User: The target is a KTSC domain-containing protein from Flavobacteriaceae: MINILKVICIILMVSCQPNDCEKLPNSFTSYQDGLSTVTNSTFAFIDQVDTSESSWIRGAQYYSCNNDFGFMVLSTDSKKYLHQGIPLSVWKEFKESPSFGSFYNRNIKGRYQLQLN
The starting minibinder is: SVRRAAEEFIRALREKSGLSEEEARRLVADIEREARRLRREAKRRRLSEDEVDSRLAEIMVRVLRRYGMESFSKVAHPLRRYYRELMKVIRA

Predicted complex (target, then binder):
Amino acid sequence: MINILKVICIILMVSCQPNDCEKLPNSFTSYQDGLSTVTNSTFAFIDQVDTSESSWIRGAQYYSCNNDFGFMVLSTDSKKYLHQGIPLSVWKEFKESPSFGSFYNRNIKGRYQLQLN
Amino acid sequence: SVRRAAEEFIRALREKSGLSEEEARRLVADIEREARRLRREAKRRRLSEDEVDSRLAEIMVRVLRRYGMESFSKVAHPLRRYYRELMKVIRA
């Protein structure tokens, strides 16, 4: 009885893990530092979309510490692109777009740049 | 094929977005009319593949919104399949 209660308490405490949002820097030392930090951290909200229908986009993920803004990682055959400060509404529109590539090139590319030191 | 992708999209519009059969078919006809105009302009002005891609996506969004659709999430997959097949026809 007592040992079972102790195990339950430990499991519940481990299950209530905080995310890494309070530890995230406001800017990064390099593009690779940003990619590594974002992809290796836990976030309050993580989302993705199936991009198998795209001719050149191989993956797209959204990482957010709030319901307002987040990081976006877009994967191609050759490179991953990291964006910072993507509004949640923009991410939702991207997921619904008839063409991921068209939406990205017109609405995201060149706009939501990573903050570098 | 574009015909099969169009029929799947029409079915999704009826079943997921509440359009009547007539409304769904008119919506697709509107897209295809504008796509034919785009194809003629693309040939005449030698538009790039990226430009055609962007304009077709814009046509589809504009027509969907004209039929009262604020969100496309319920029909996103058949919409993207139809887009892809229609691009093949425009590029041919």
């Amino acid at each position: 009885m007592i040992n079972i209660l102790k195990v339950i308490c430990i499991i519940l405490m481990v299950s209530c893990q905080p995310n890494d949002c309070e530890k995230l820097p406001n800017s990064f030392t390099s593009y690779q530092d940003g990619l590594s930090t974002v992809t290796n951290s836990t976030f309050a909200f993580i989302d993705q979309v199936d991009t198998s229908e795209s001719s050149w986009i191989r993956g797209a993920q959204y990482y957010s510490c709030n319901n307002d803004f987040g990081f976006m990682v877009l994967s191609t055959d050759s490179k991953k692109y990291l964006h910072q400060g993507i509004p949640l509404s923009v991410w939702k529109e991207f997921k619904e777009s008839p063409s991921f590539g068209s939406f990205y090139n017109r609405n995201i590319k060149g706009r939501y740049q990573l903050q570098l030191n | 094929s574009v015909r099969r992708a169009a029929e799947e999209f029409i079915r999704a519009l009826r079943e997921k977005s509440g359009l009547s059969e007539e409304e769904a078919r008119r919506l697709v006809a509107d897209i295809e009319r504008e796509a034919r105009r785009l194809r003629r302009e693309a040939k005449r002005r030698r538009l790039s593949e990226d430009e055609v891609d962007s304009r077709l996506a814009e046509i589809m969004v504009r027509v969907l919104r004209r039929y009262g659709m604020e969100s496309f999430s319920k029909v996103a997959h058949p919409l993207r399949r139809y887009y892809r097949e229609l691009m093949k026809v425009i590029r041919a």
All structures and outcomes here come from computation, not from experimental measurement.

The first candidate carries S54D and E58Q in the binder's helix 3. The starting design has no reliable pose, so neither old residue has known contacts. What happens?

Advisor: It ranks far higher and becomes the running best. D54 hydrogen-bonds to target S102 and forms a salt bridge with target R106, while Q58 hydrogen-bonds to R106 and rests against it. A carboxylate and a neutral amide both plausibly suit that arginine, though their contributions cannot be separated.

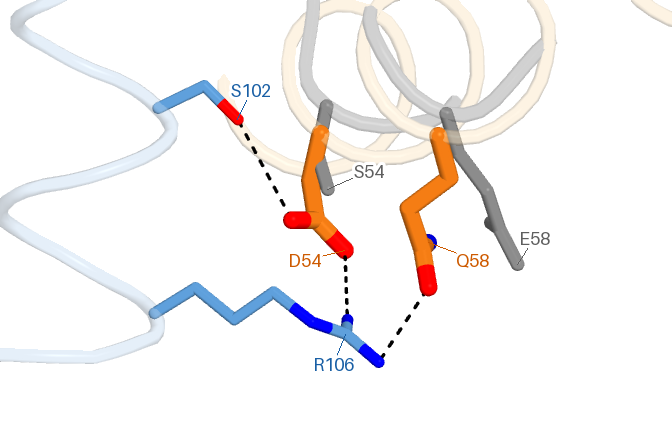
S54D and E58Q beside target S102 and R106, with old side chains gray, new ones orange and target residues blue. These views use one predicted model apiece and draw its polar contacts as dashes; the text counts only contacts that most of the models share.

User: What about M69V, at a binder loop position with no lasting target contact?

Advisor: It underperforms in silico and is dropped. V69 makes no lasting contact either, so the interface does not explain the decline.

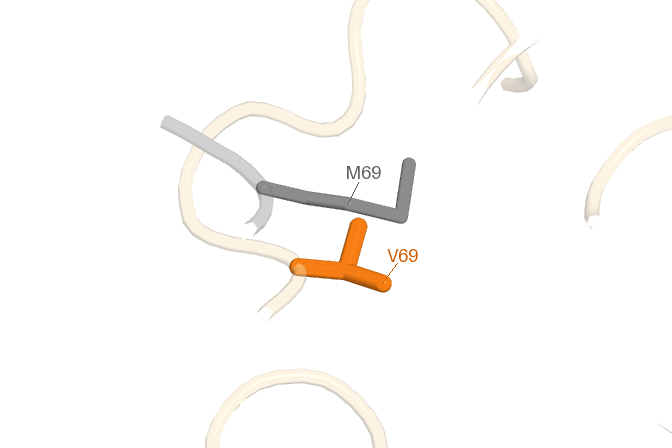
M69V, with no target residue near enough to draw.

User: Suppose A12S comes with Q58K. A12, in helix 1, has no regular partner on the target, while Q58 hydrogen-bonds to and lies against target R106.

Advisor: The pair is far less likely to bind, by the model, and no reliable pose remains. Lysine may be repelled by the positive R106, but A12S could also contribute. Neither is kept.

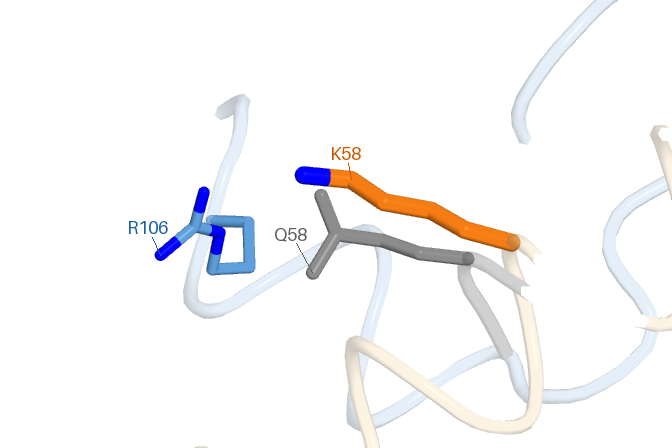
Q58K near target R106.

User: How do D54E and H77R fare together? D54 engages target S102 and R106, and H77, in helix 4, grazes target E53.

Advisor: They rank far lower and are discarded. E54 keeps the salt bridge and packs against R106 but loses the hydrogen bond to S102. R77 pairs with target D50. Binder S73 loses its backbone hydrogen bond to target E96, and binder R84 stops packing against E53. Either longer side chain might shift the binder, costing more than the new salt bridge offers.

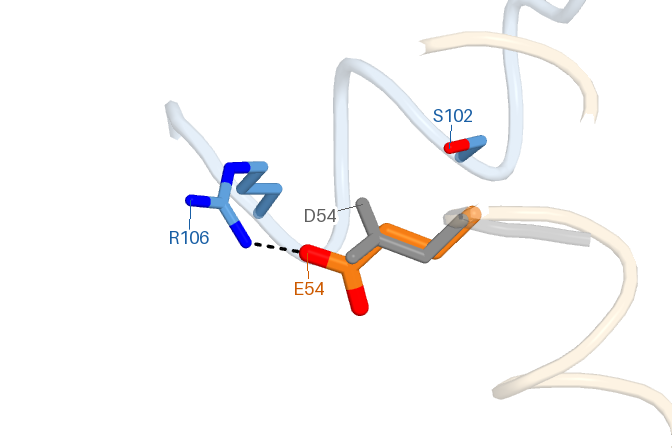
D54E with target S102 and R106.

User: And R84K? This helix 4 arginine lies against target E53 and hydrogen-bonds to its backbone.

Advisor: The ranking is essentially unchanged, so R84 stays. K84 only brushes E53. Perhaps retaining the positive charge near that glutamate is enough, or the lost contacts matter little here.

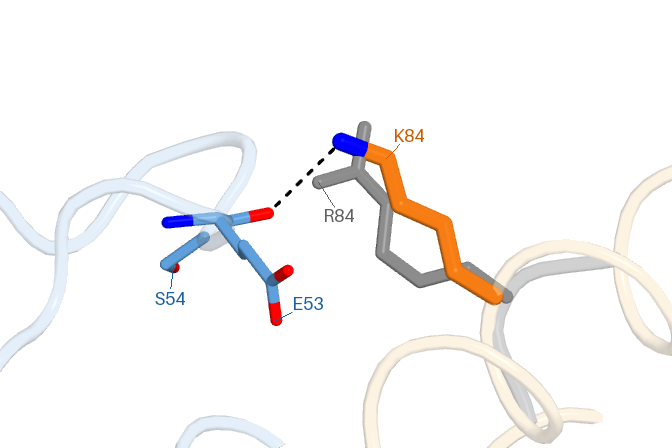
R84K beside target E53 and S54.

User: In helix 3, binder D53 hydrogen-bonds to target S99. What does D53Q do?

Advisor: It performs about the same in silico and is not adopted. Q53 gives up that bond and just grazes target S102, suggesting that neither the bond nor the charge is essential.

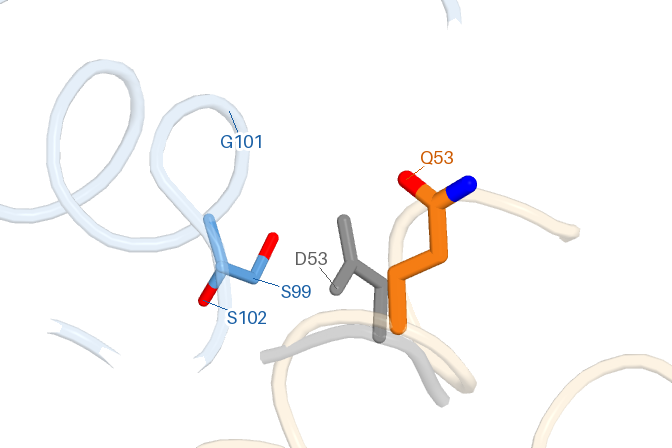
D53Q near target S99, G101 and S102.

User: Take V75I with H77S. Binder V75 sits in a loop without steady target contact, and H77 lightly touches target E53.

Advisor: By the model, binding is about as likely as before, and the running best stands. Neither new residue holds a target contact, and binder R84 loses its hydrogen bond to the E53 backbone. As with R84K, that bond looks dispensable.

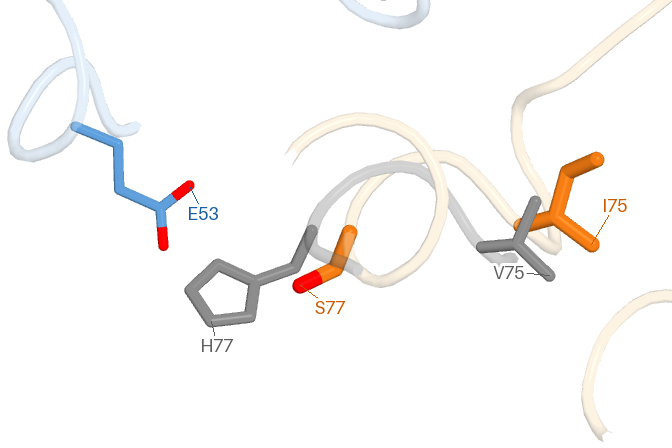
H77S and V75I, with target E53.

User: What about V61I in helix 3, where the valine packs against target P98?

Advisor: This candidate ranks higher and is the new running best. I61 also packs against P98. Proline's ring offers a nonpolar surface, and isoleucine's extra carbon probably covers it more snugly.

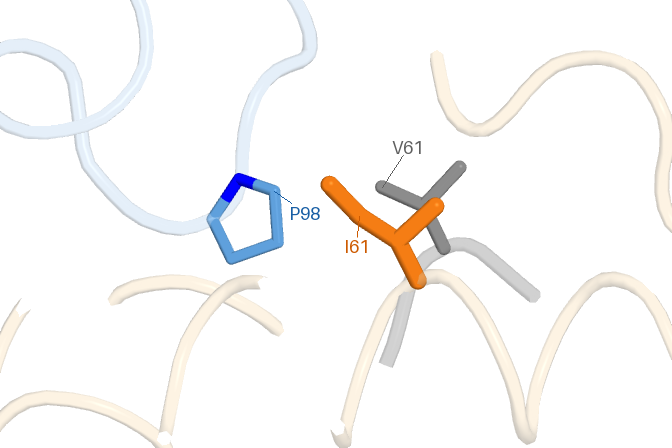
V61I next to target P98.

User: Binder A76, in helix 4, makes only glancing contact with target K95 and E96. How does A76L do?

Advisor: It underperforms by a wide margin in silico, so alanine stays. L76 packs against E96, but binder F72 and S73 lose their backbone hydrogen bonds to that residue. F72 moves its packing from E96 to target P98, and binder D53 gains a hydrogen bond to the backbone of target S102. Leucine's bulk seems to pry the loop away from E96.

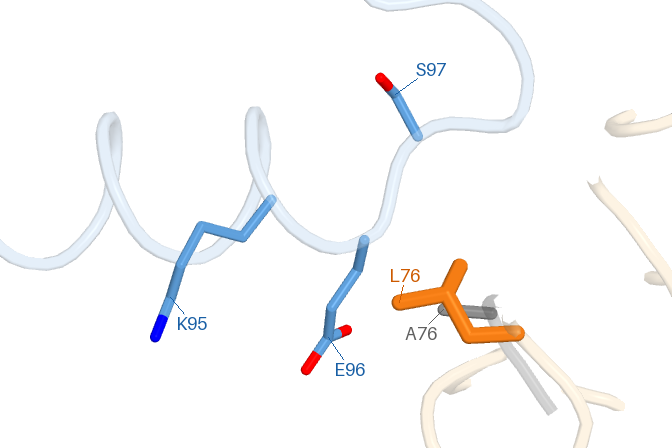
A76L beside target K95, E96 and S97.

User: Consider D54L with R81I. D54 hydrogen-bonds to target S102 and both packs and pairs its charge with R106. R81, in helix 4, skims target E53.

Advisor: The ranking falls sharply, and both are rejected. The model finds no dependable pose. Leucine cannot make aspartate's polar bonds, and isoleucine removes a positive charge near E53, so either mutation could be responsible.

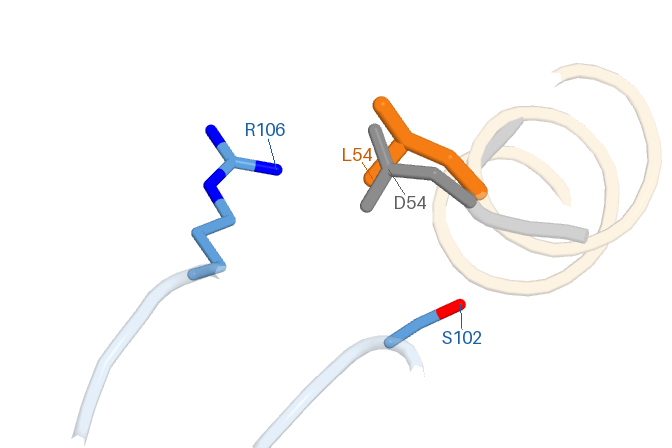
D54L with target S102 and R106.

User: What happens with E32V, at a helix 2 position with no consistent target contact?

Advisor: It ranks level with the running best and is set aside. V32 makes no consistent contact either, which probably explains why losing the charge matters so little.

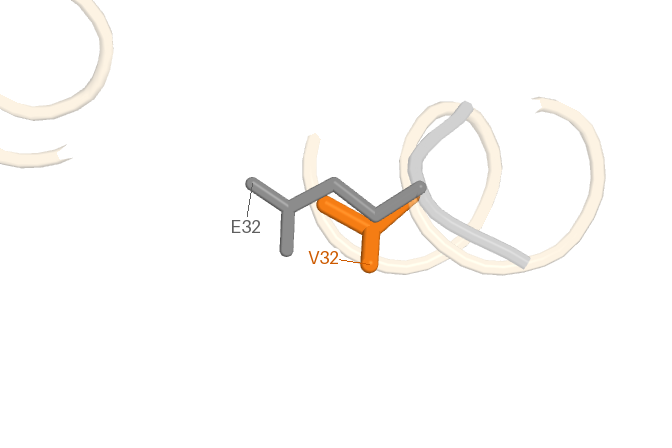
E32V, with no target residue close enough to show.

User: How about Q58K with I61V? Q58 currently rests against target R106, and I61 against target P98.

Advisor: Binding is much less likely, by the model, and neither is retained. V61 still packs against P98, but K58 has no steady contact. At target E96, binder F72 loses its packing and S73 its backbone hydrogen bond. Valine alone ranked below isoleucine by a smaller margin, so lysine probably adds harm, consistent with repulsion from R106.

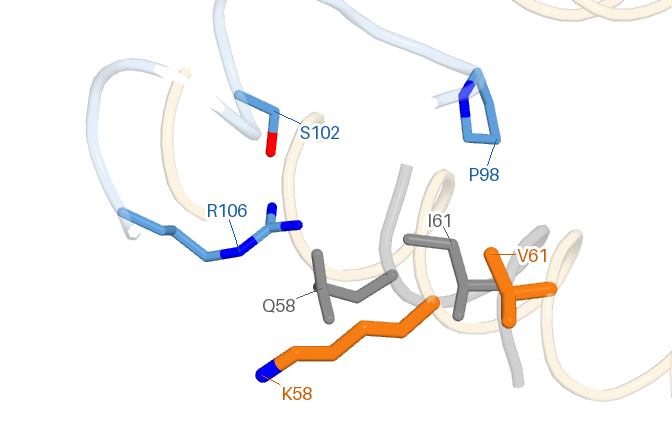
Q58K and I61V among target P98, S102 and R106.

User: Binder L79, in helix 4, also lies against target P98. What does L79F give?

Advisor: A far lower rank, so leucine remains. F79 still packs against P98, but binder M60 no longer does. The larger, rigid ring may crowd its neighbor off the proline.

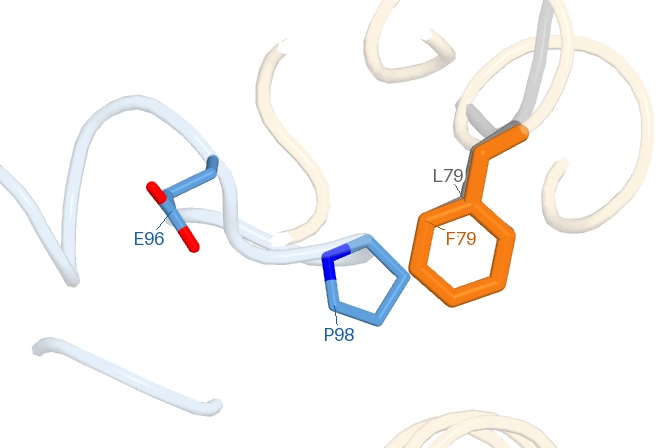
L79F near target E96 and P98.

User: In the binder loop, S71 hydrogen-bonds to target E96. What about S71R?

Advisor: It badly underperforms in silico and is dropped, with no trustworthy pose. Although arginine complements glutamate's charge, it may be too long for a place where a small hydroxyl already reaches E96.

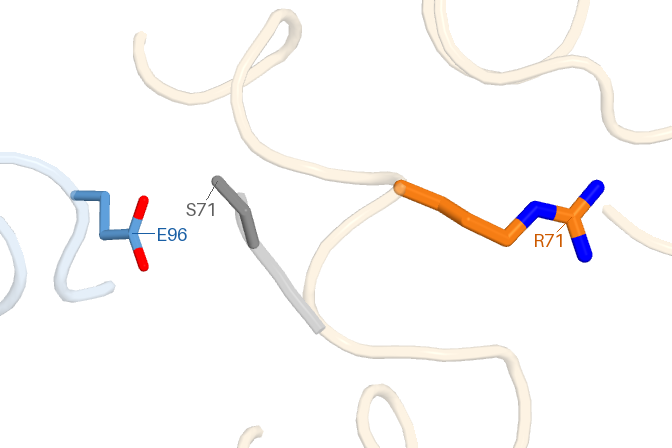
S71R laid onto the earlier design's pose, with target E96.

User: And I61W, replacing the isoleucine that sits against target P98?

Advisor: This one is far less likely to bind, by the model, and I61 stays. The pose becomes uncertain. The space that accommodates valine or isoleucine is probably too tight for tryptophan's double ring.

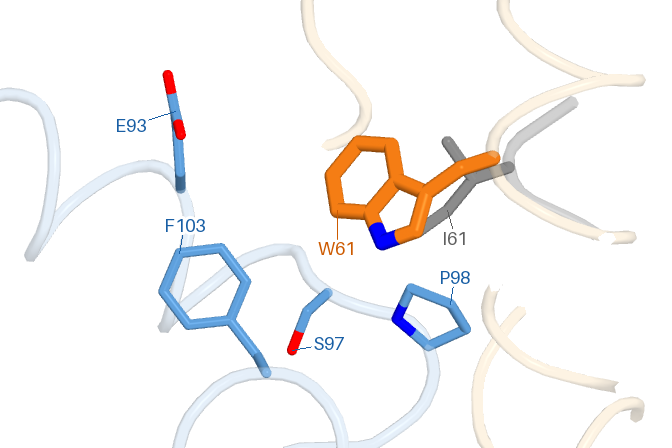
I61W among target E93, S97, P98 and F103.

User: How does D53Q fare now that I61 is present? D53 still hydrogen-bonds to target S99.

Advisor: Again the rank hardly moves, and D53 is retained. Q53 loses the bond and only brushes target S102, supporting the idea that this position tolerates a neutral polar residue.

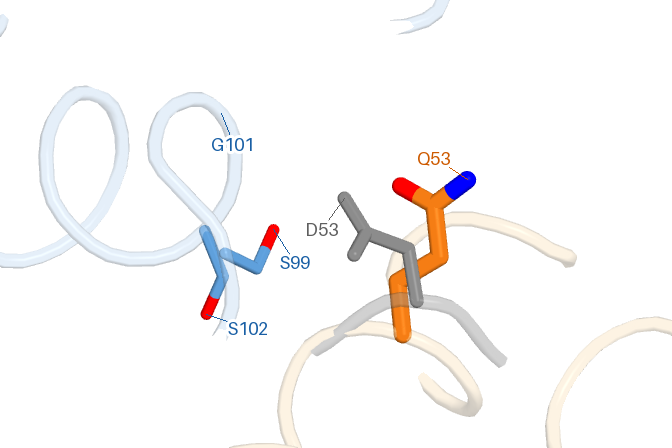
D53Q beside target S99, G101 and S102.

User: What about S73F? This loop serine hydrogen-bonds to target E96 through its own backbone.

Advisor: It ranks lower and is not kept. F73 preserves the backbone bond, and binder R81 gains packing against target E53, so the contacts do not account for the loss.

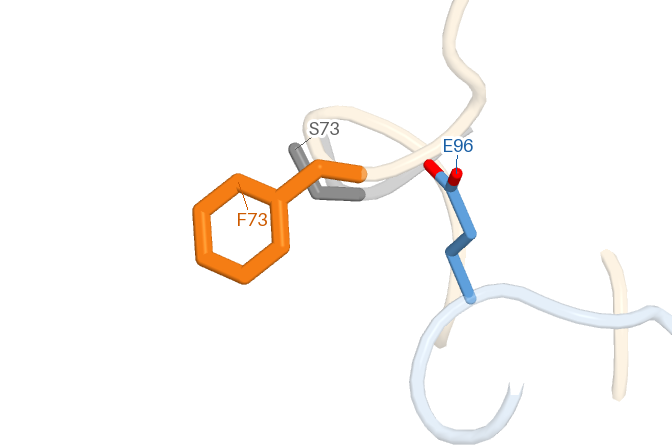
S73F next to target E96.

User: Binder Y83, in helix 4, packs against target P98 and S99. What does Y83H do?

Advisor: It strongly outperforms the running best in silico and takes its place. H83 packs against the same residues, so the contacts alone do not explain the gain. Its smaller ring may let the binder settle more closely onto this target loop.

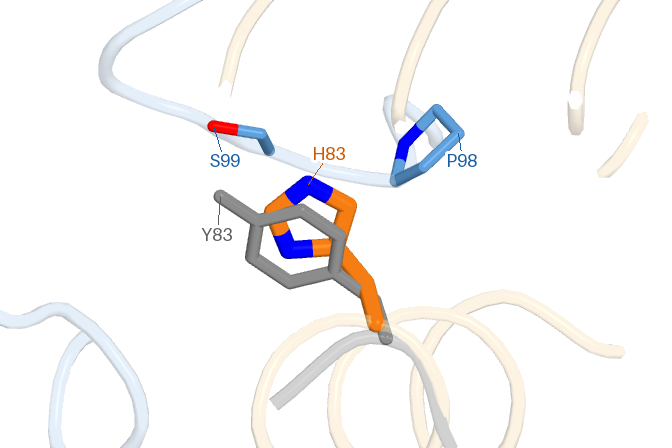
Y83H with target P98 and S99.

User: Suppose D54E comes with I61S. D54 lies against target S102 and R106, hydrogen-bonding to the serine and forming a salt bridge with the arginine. I61 packs against target P98.

Advisor: Together they rank far lower, and neither is carried forward. E54 keeps the salt bridge and packs against S102, with a backbone hydrogen bond there, but S61 scarcely reaches P98. Binder Q58 loses its packing on R106, and R84 its salt bridge with target E53. New hydrogen bonds, from binder D53 to S102 and binder H77 to E53, do not compensate. Lost nonpolar cover on P98 is a plausible cause, though the longer acid may contribute.

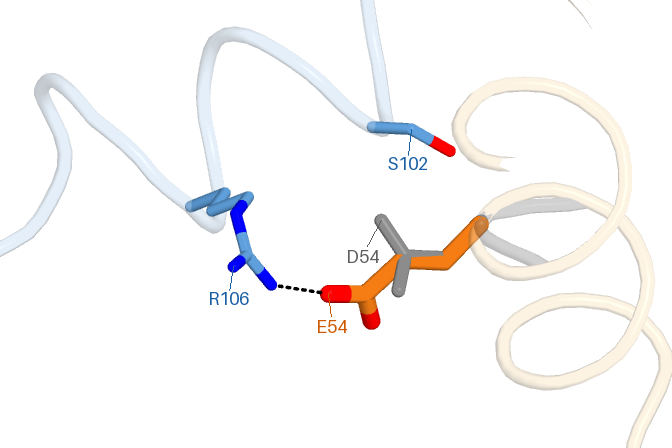
D54E near target S102 and R106.

User: Which design is best overall?

Advisor: The one carrying S54D, E58Q, V61I and Y83H. It ranks far above the start and has a confidently predicted interface.
Its sequence is: SVRRAAEEFIRALREKSGLSEEEARRLVADIEREARRLRREAKRRRLSEDEVDDRLAQIMIRVLRRYGMESFSKVAHPLRRYHRELMKVIRA

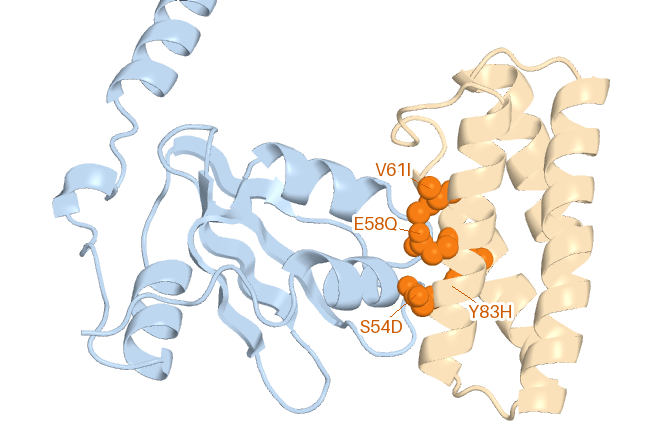
The whole final complex, with the target pale blue, the binder pale orange and side chains that differ from the start as orange spheres.

User: What does this target want from a binder?

Advisor: The predictions favor a close fit around target P98, supplied by binder M60, I61, L79, R80 and H83. Isoleucine does better than valine at 61, leucine than phenylalanine at 79, and histidine than tyrosine at 83. R80 also packs against target F100 and hydrogen-bonds to the backbone of target K95 and S97, although no candidate varies it.

At target S102 and R106, they favor aspartate at binder position 54 and glutamine at 58, introduced as a pair. Every candidate with glutamate or leucine at 54, or lysine at 58, ranks far lower, though each carries another mutation too.

At target E96, they favor small side chains at binder 71, 73 and 76, which seem to keep the S71 hydroxyl and the backbone of F72 and S73 within hydrogen-bonding reach. Methionine is preferred to valine at nearby 69, for unclear reasons.

The edges appear more forgiving. Binder R81 and R84 form salt bridges with target E53, yet lysine at 84 is tolerated in an earlier design, as is glutamine at 53. The main things to avoid, by these predictions, are large side chains crowding P98 or E96 and, probably, positive charge facing R106.